# Reshaping a nanobody's interface with a small secreted protein from Xylariales

The starting design is a nanobody of 113 residues that rests all three of its binding loops, CDR1, CDR2 and CDR3, and part of its framework against a small secreted protein from Xylariales fungi. Every structure and binding effect described here is computed; none has been measured.

The target sequence, which may be one domain of the protein: MQFSTTFNAIMALALGSNAASINARQEPMVASINTYNTAECSDLPQNGIELLSESVGKCGSYEWELLGVMPYIFESNCTFTVYSGADCSGTSTDVDSFICAESGESYKLTC

The starting nanobody: QVQLQESGGGLVQAGGSLRLSCAASGNIDIIYVMGWYRQAPGKEREFVAAIISSGLTKYADSVKGRFTISRDNAKNTVYLQMNSLKPEDTAVYYCASLNFNYWGQGTQVTVSS

A model of the two together, with the target as the first chain:
Amino acid sequence: MQFSTTFNAIMALALGSNAASINARQEPMVASINTYNTAECSDLPQNGIELLSESVGKCGSYEWELLGVMPYIFESNCTFTVYSGADCSGTSTDVDSFICAESGESYKLTC
Amino acid sequence: QVQLQESGGGLVQAGGSLRLSCAASGNIDIIYVMGWYRQAPGKEREFVAAIISSGLTKYADSVKGRFTISRDNAKNTVYLQMNSLKPEDTAVYYCASLNFNYWGQGTQVTVSS
């Protein structure tokens, strides 16, 4: 598979010193999370959250306002969990692919 | 960027079949999840079916057993095979990348009784 040049920074393989070499060997995407302005995921989704291998096991927080999430988990041995509090604290809820959940304040993908 | 173009809509009698296609173009390397949504007049857009790059599928309860989503990676195309159509299936059908910057224009499906 050929890499994409749409990395979030301008890169050119011909430059040889580009900071975007990770785009040419991007870590596998393990999950994609749709985010919603409603807790029921009833409206059109916003921009999503892409979870790469390096994100596994790390607590994530949301960078924009949202109320609902829907995960798409690409690896069968992984679980996506939302937490009511920050830093993966409070009540946790495991969410299967295609299932809408209230976003809480933080999340984690564990494999 | 990714562009999505639906085709295959039209008028069909109840009990009939249609096959919708959604062709993706542009930077298709980022298309991991594709889905179909539909919207009838005066109603909210609703989920119909989705497929993940691994082949895992999900269907709305109202279409299970009648609709089949499939994917042809060589053509970068997702299909919705719709069988046993009912007048209640009448809607504009939208293809979407489920990372949600990319929606198609929609294709009309009308099922007459």

Residues are numbered sequentially along each chain, not by an antibody scheme. In the binder's CDR1, Tyr32 lies against target Met29 and Phe74, and Val33 against target Tyr72 and Phe74. In CDR2, Ile52 meets target Tyr72, Phe74 and Phe98, while Leu56 and Lys58 also lean on that Phe98. Leu98 of CDR3 touches target Tyr72, and framework residues Arg45 and Trp103 sit against target Leu44. Each round makes one replacement in the best design so far.

## 1. Leu56 to Phe

Leu56 to Phe is expected to weaken the complex with the target. The CDR2 leucine rests on target Phe98, but with phenylalanine the binder cannot be placed with confidence. Two aromatic rings can pair well, yet this site may lack the room or the angle for it. Leu56 stays.

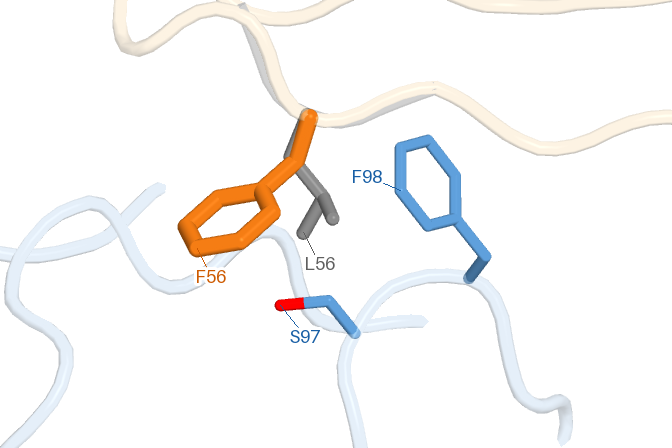
Binder Leu56 (gray) to Phe (orange) beside target Ser97 and Phe98 (blue), with the variant laid onto the earlier pose. Dashes in these pictures mark polar contacts in a single prediction; the text goes by what most predictions agree on, which may be fewer bonds.

## 2. Tyr32 to Ser

Carrying Tyr32 to Ser, the binder is predicted to bind less well than the best design so far. The tyrosine in CDR1 covers target Met29 and Phe74, whereas the serine variant has no reliable pose. A small polar side chain probably offers too little surface to these nonpolar neighbors, and it is not kept.

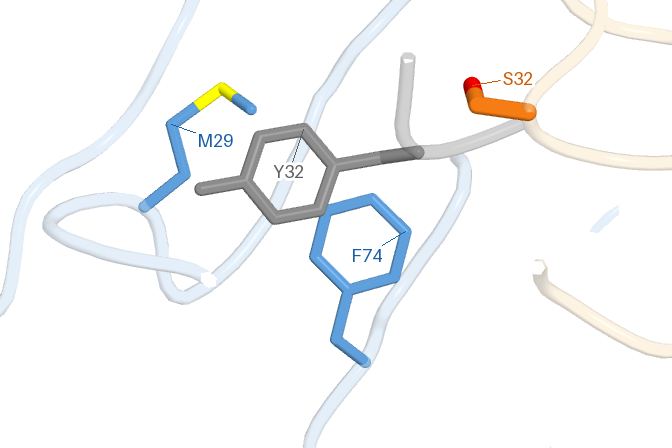
Binder Tyr32 to Ser, with target Met29 and Phe74.

## 3. Ile52 to Val

Ile52 to Val renders the binder less potent in predicted binding. Isoleucine reaches from CDR2 to target Tyr72, Phe74 and Phe98; with valine, the binder's placement is uncertain. Valine is only one carbon smaller, which suggests that the fit among these rings is close. Ile52 is retained.

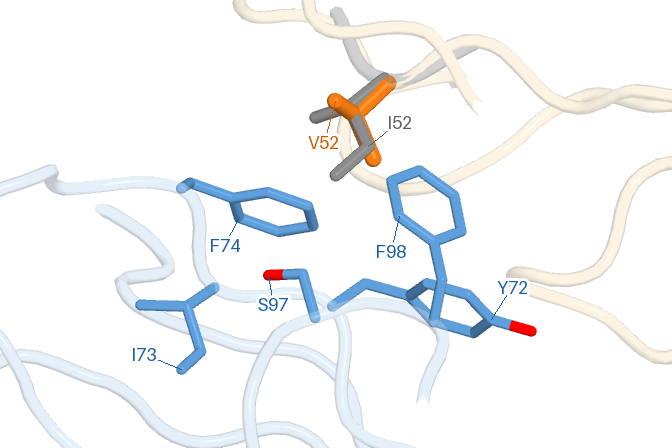
Binder Ile52 to Val, overlaid on the earlier pose, near target Tyr72, Phe74 and Phe98.

## 4. Asn99 to Val

The prediction is that Asn99 to Val strengthens binding. The CDR3 asparagine only grazes target Ser32, Asn34, Gly48 and Glu50, while valine settles against target Met29 and Ser32. The binder also moves: its Lys58 gains a hydrogen bond to the backbone of target Phe98, and its Phe100 reaches target Met29.

An amide is costly to remove from water unless it finds hydrogen-bond partners, so a compact nonpolar group may suit this spot better. Val99 is carried forward.

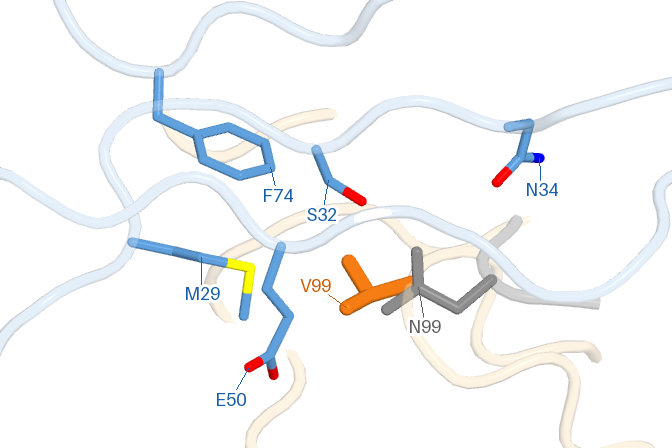
Binder Asn99 to Val, with target Met29, Ser32, Asn34 and Glu50.

## 5. Val99 to Asp

Compared with the best design so far, the binder carrying Val99 to Asp shows a loss of predicted affinity. Valine's contacts with target Met29 and Ser32 give way to a complex with no dependable arrangement. A carboxylate is probably a poor partner for methionine, and nearby target Glu50 could repel it. Val99 remains.

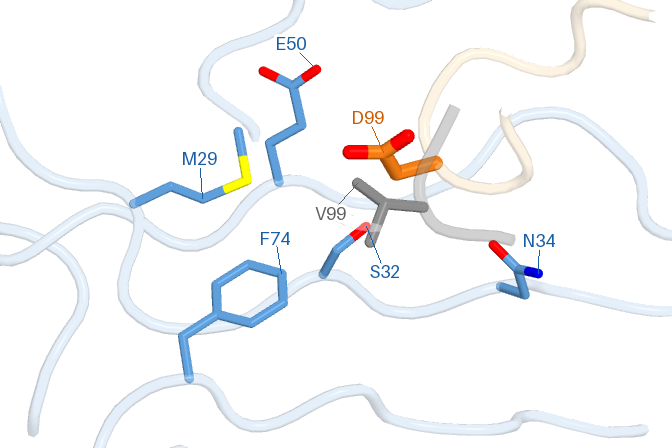
Binder Val99 to Asp, near target Met29, Ser32 and Glu50.

## 6. Asn101 to Leu

The Asn101 to Leu variant is judged far better in computed binding than the best design so far. The CDR3 asparagine merely brushes target Pro45, Gln46 and Asn47, whereas leucine sits against Pro45 and Asn47. Elsewhere, the backbone of binder Leu98 gains a hydrogen bond to target Asn34, and binder Asp29 meets target Met29 as binder Phe100 leaves it.

Proline's ring offers a nonpolar surface that suits leucine, and this contact may steady the loop enough for the backbone bond to form. Leu101 joins Val99 in the best design so far.

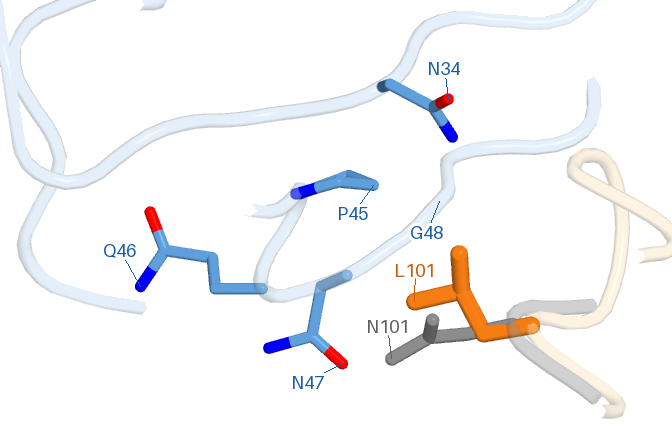
Binder Asn101 to Leu, with target Asn34, Pro45, Gln46 and Asn47.

## 7. Leu98 to Arg

Leu98 to Arg is expected to weaken the complex greatly. This CDR3 leucine touches target Tyr72 and bonds through its backbone to target Asn34; the arginine variant finds no convincing pose. A long, charged side chain may be hard to accommodate where the loop lies so close to the target. Leu98 is kept.

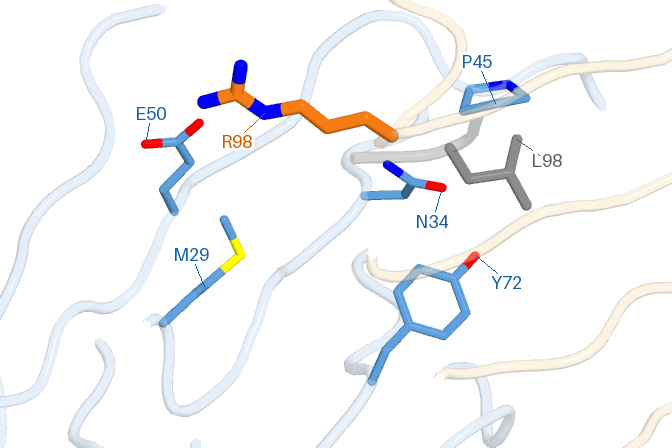
Binder Leu98 to Arg, superimposed on the earlier pose, with target Asn34, Glu50 and Tyr72.

## 8. Ile52 to Lys

Carrying Ile52 to Lys, the binder is severely impaired in modelled binding relative to the best design so far. Isoleucine here contacts target Tyr72 and Phe98, and with lysine no trustworthy placement emerges. Lysine can interact favorably with aromatic rings, but here the cost of burying its charge probably dominates. Isoleucine stays.

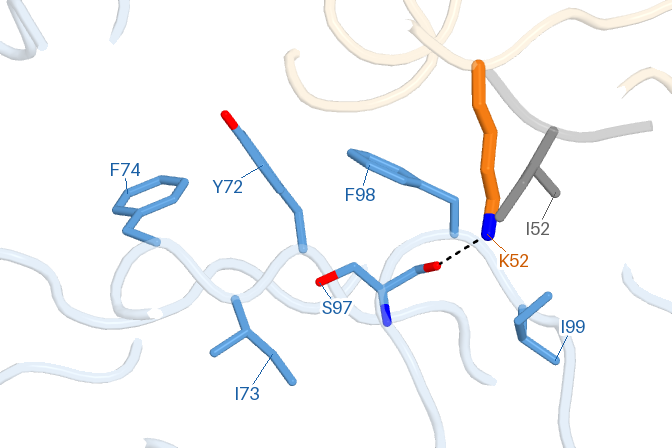
Binder Ile52 to Lys, among target Tyr72, Phe74 and Phe98.

## 9. Leu98 to Gln

Leu98 to Gln makes the binder much less potent in predicted binding. The contact with target Tyr72 and the backbone bond to target Asn34 disappear, leaving glutamine just skimming target Met29. As the binder shifts, its Asp29 and Val99 both lose hold of that methionine.

Glutamine is uncharged, so charge alone is unlikely to explain this position's sensitivity. Leucine's nonpolar shape seems to help seat the loop, and it is retained.

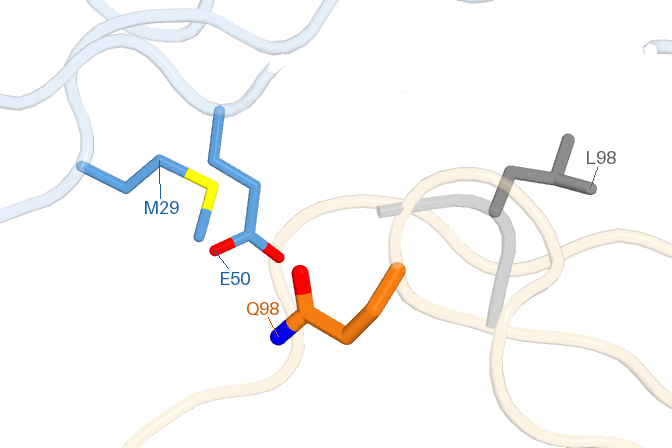
Binder Leu98 to Gln near target Met29 and Glu50, with the old binder laid onto the new pose.

## 10. Val33 to Ser

The expectation is that Val33 to Ser weakens binding sharply. Valine in CDR1 lies against target Tyr72 and Phe74, while the serine variant cannot be positioned reliably. Serine is smaller and carries a hydroxyl, so it likely covers the rings poorly while bringing an unpaired polar group beside them. Val33 stays.

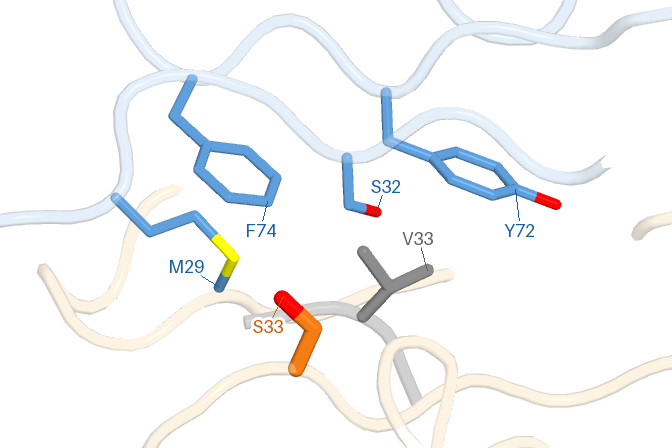
Binder Val33 to Ser, with target Tyr72 and Phe74.

## 11. Leu98 to Asp

Against the best design so far, the binder carrying Leu98 to Asp shows a large loss of computed affinity. Where leucine engages target Tyr72 and Asn34, aspartate makes no lasting contact. The pose changes, separating binder Asp29 and Val99 from target Met29, and binder Leu101 from target Pro45.

A new hydrogen bond from binder Tyr32 to the backbone of target Met29 evidently does not compensate. Positive, neutral and negative polar replacements all point to a need for nonpolar character here, and Leu98 remains.

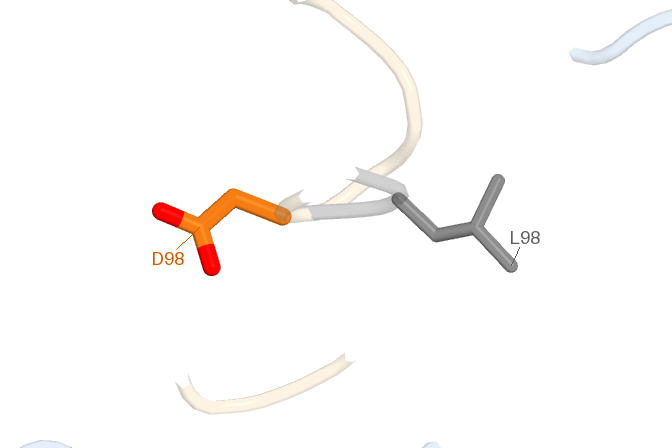
Binder Leu98 to Asp, with the old binder laid onto the new pose and no target residue near enough to draw.

## 12. Tyr32 to His

The Tyr32 to His variant is judged better in predicted binding than the best design so far. Histidine lies against target Met29 and Phe74, just as tyrosine does, so the contacts do not explain the gain. It preserves a flat aromatic ring, and its smaller size might fit more comfortably. His32 is carried forward with Val99 and Leu101.

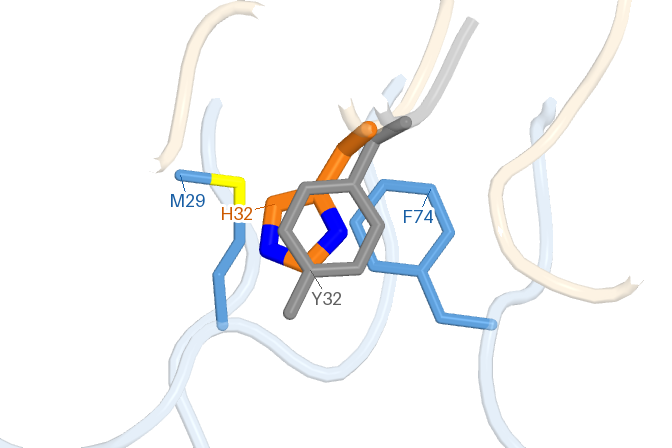
Binder Tyr32 to His, beside target Met29 and Phe74.

## 13. His32 to Asp

His32 to Asp is expected to leave the complex much weaker. The ring that covers target Met29 and Phe74 is gone, and the binder's position becomes uncertain. As with serine at this site, a short polar group seems unable to stand in for an aromatic face. His32 is kept.

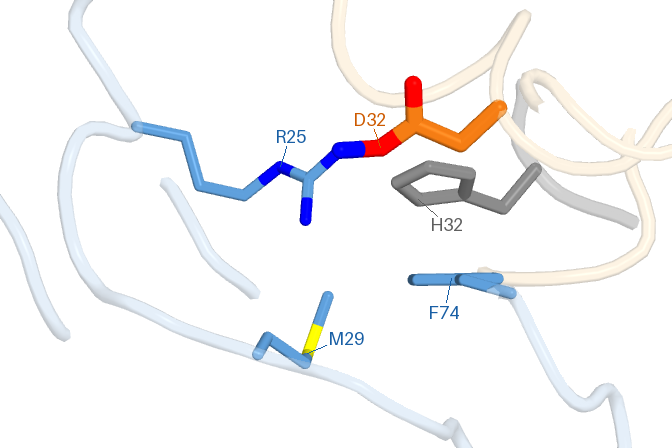
Binder His32 to Asp, with target Arg25, Met29 and Phe74.

## 14. His32 to Arg

Carrying His32 to Arg, the binder is predicted to bind far less well than the best design so far. Arginine trades histidine's packing against target Met29 and Phe74 for a hydrogen bond to the Met29 backbone and a contact with target Ile73. The binder moves, its Ile52 leaves target Phe74, and its Lys58 loses the bond to the backbone of target Phe98.

The new contacts apparently cannot repay the loss of the ring and the disturbance to CDR2. Histidine stays.

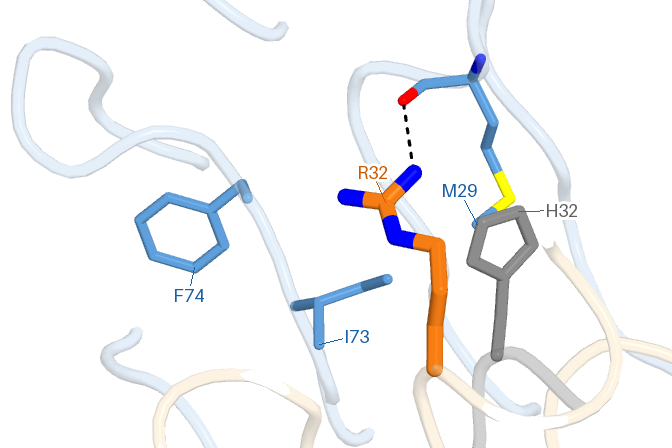
Binder His32 to Arg, with target Met29, Ile73 and Phe74.

## 15. Ile52 to Val

Ile52 to Val, now made alongside His32, Val99 and Leu101, renders the binder far less potent in modelled binding. Isoleucine spans target Tyr72, Phe74 and Phe98, but valine reaches only Phe98. Binder Tyr37 gains a contact with target Pro45, which does not rescue the variant.

This agrees with round 3 and suggests that isoleucine's extra carbon is what lets it bridge the rings. Ile52 remains.

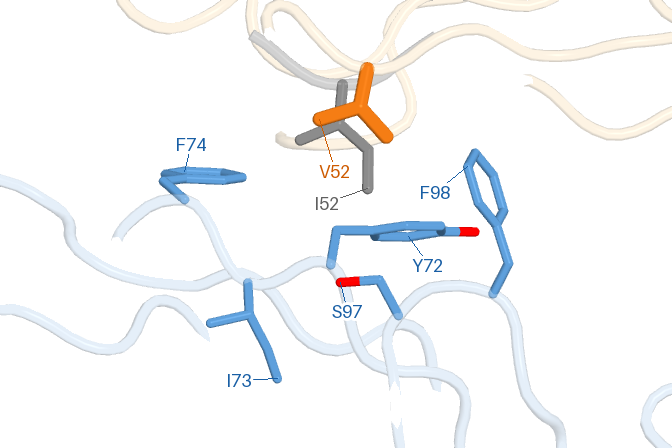
Binder Ile52 to Val, beside target Tyr72, Phe74 and Phe98.

## 16. Leu56 to Tyr

The prediction is that Leu56 to Tyr weakens binding. Tyrosine keeps leucine's contact with target Phe98 and adds one with target Ser97, so the contacts alone do not account for the loss. Taken with round 1, the result suggests that a branched aliphatic side chain fits here better than a ring. Leu56 is retained.

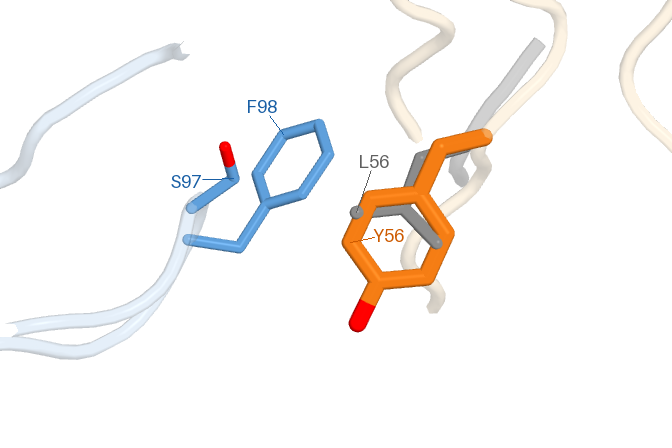
Binder Leu56 to Tyr, with target Ser97 and Phe98.

## 17. Leu101 to Phe

Compared with the best design so far, the binder carrying Leu101 to Phe shows a steep fall in predicted affinity. Phenylalanine still touches target Pro45 and Asn47 and extends to target Asn34 and Gly48. However, the backbone of binder Leu98 loses its hydrogen bond to that same Asn34.

The larger ring may crowd the bond out, so that wider contact comes at the price of a poorer fit. Leu101 stays.

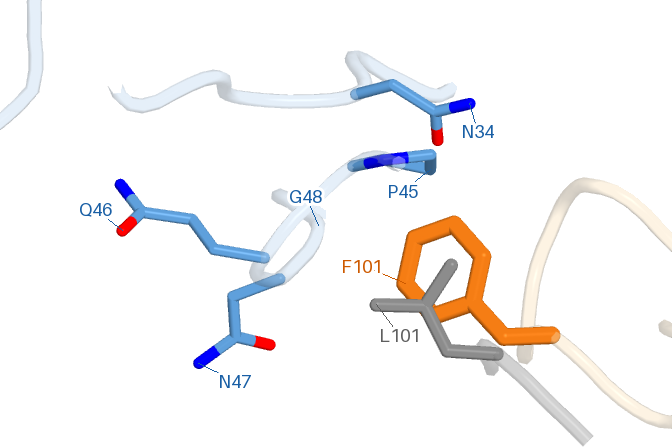
Binder Leu101 to Phe, with target Asn34, Pro45, Asn47 and Gly48.

## 18. Phe100 to Tyr

The Phe100 to Tyr variant is judged far worse in computed binding than the best design so far. The CDR3 phenylalanine hardly reaches target Glu50, whereas tyrosine rests against it in an altered pose. Binder Val99 leaves target Met29 for target Ser32 and Gly48 and forms a backbone hydrogen bond to target Asn34. Binder Leu101 loses target Asn47.

The added hydroxyl may draw CDR3 into a less favorable arrangement, although these mixed changes single out no cause. Phe100 is kept.

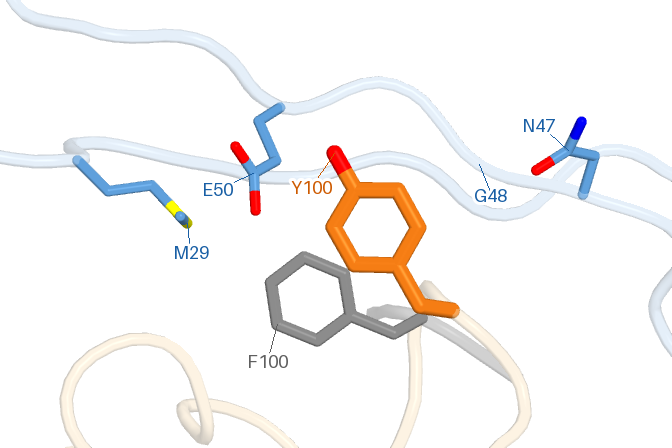
Binder Phe100 to Tyr, with target Met29, Asn47, Gly48 and Glu50.

## The final design

The best design overall carries Tyr32 to His, Asn99 to Val and Asn101 to Leu. It is predicted to bind far better than the starting nanobody, and its interface is modelled with confidence.

Its sequence: QVQLQESGGGLVQAGGSLRLSCAASGNIDIIHVMGWYRQAPGKEREFVAAIISSGLTKYADSVKGRFTISRDNAKNTVYLQMNSLKPEDTAVYYCASLVFLYWGQGTQVTVSS

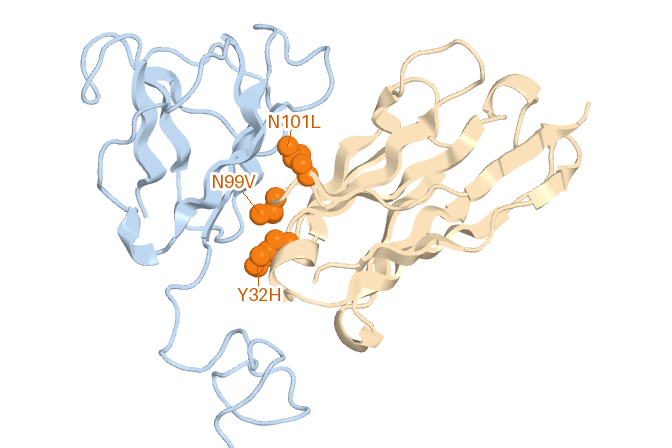
The whole final complex, with the target pale blue, the binder pale orange and the changed binder side chains His32, Val99 and Leu101 as orange spheres.

## What this target wants from a binder

The predictions favor closely fitted nonpolar side chains over the target's aromatic patch of Tyr72, Phe74 and Phe98. On the binder, that means valine at 33, the full length of isoleucine at 52 and leucine at 56, supported by Lys58 bonding to the backbone of target Phe98. Against target Met29 and Phe74, they favor a ring at binder position 32, with histidine ahead of tyrosine.

In CDR3, they favor aliphatic side chains of modest size: Val99 against target Met29, Leu101 against target Pro45 and Asn47, and Leu98 with its backbone bonded to target Asn34. Both predicted gains in this loop come from replacing a loosely engaged asparagine with such a residue.

The predictions argue against polar or charged side chains at binder positions 33, 52, 98 and 99, and against giving up the ring at 32. They also disfavor shortening Ile52, placing aromatic rings at 56 or 101, and adding a hydroxyl to Phe100. Additional contacts do not reliably improve predicted binding to this target, particularly when they displace interactions that are already in place.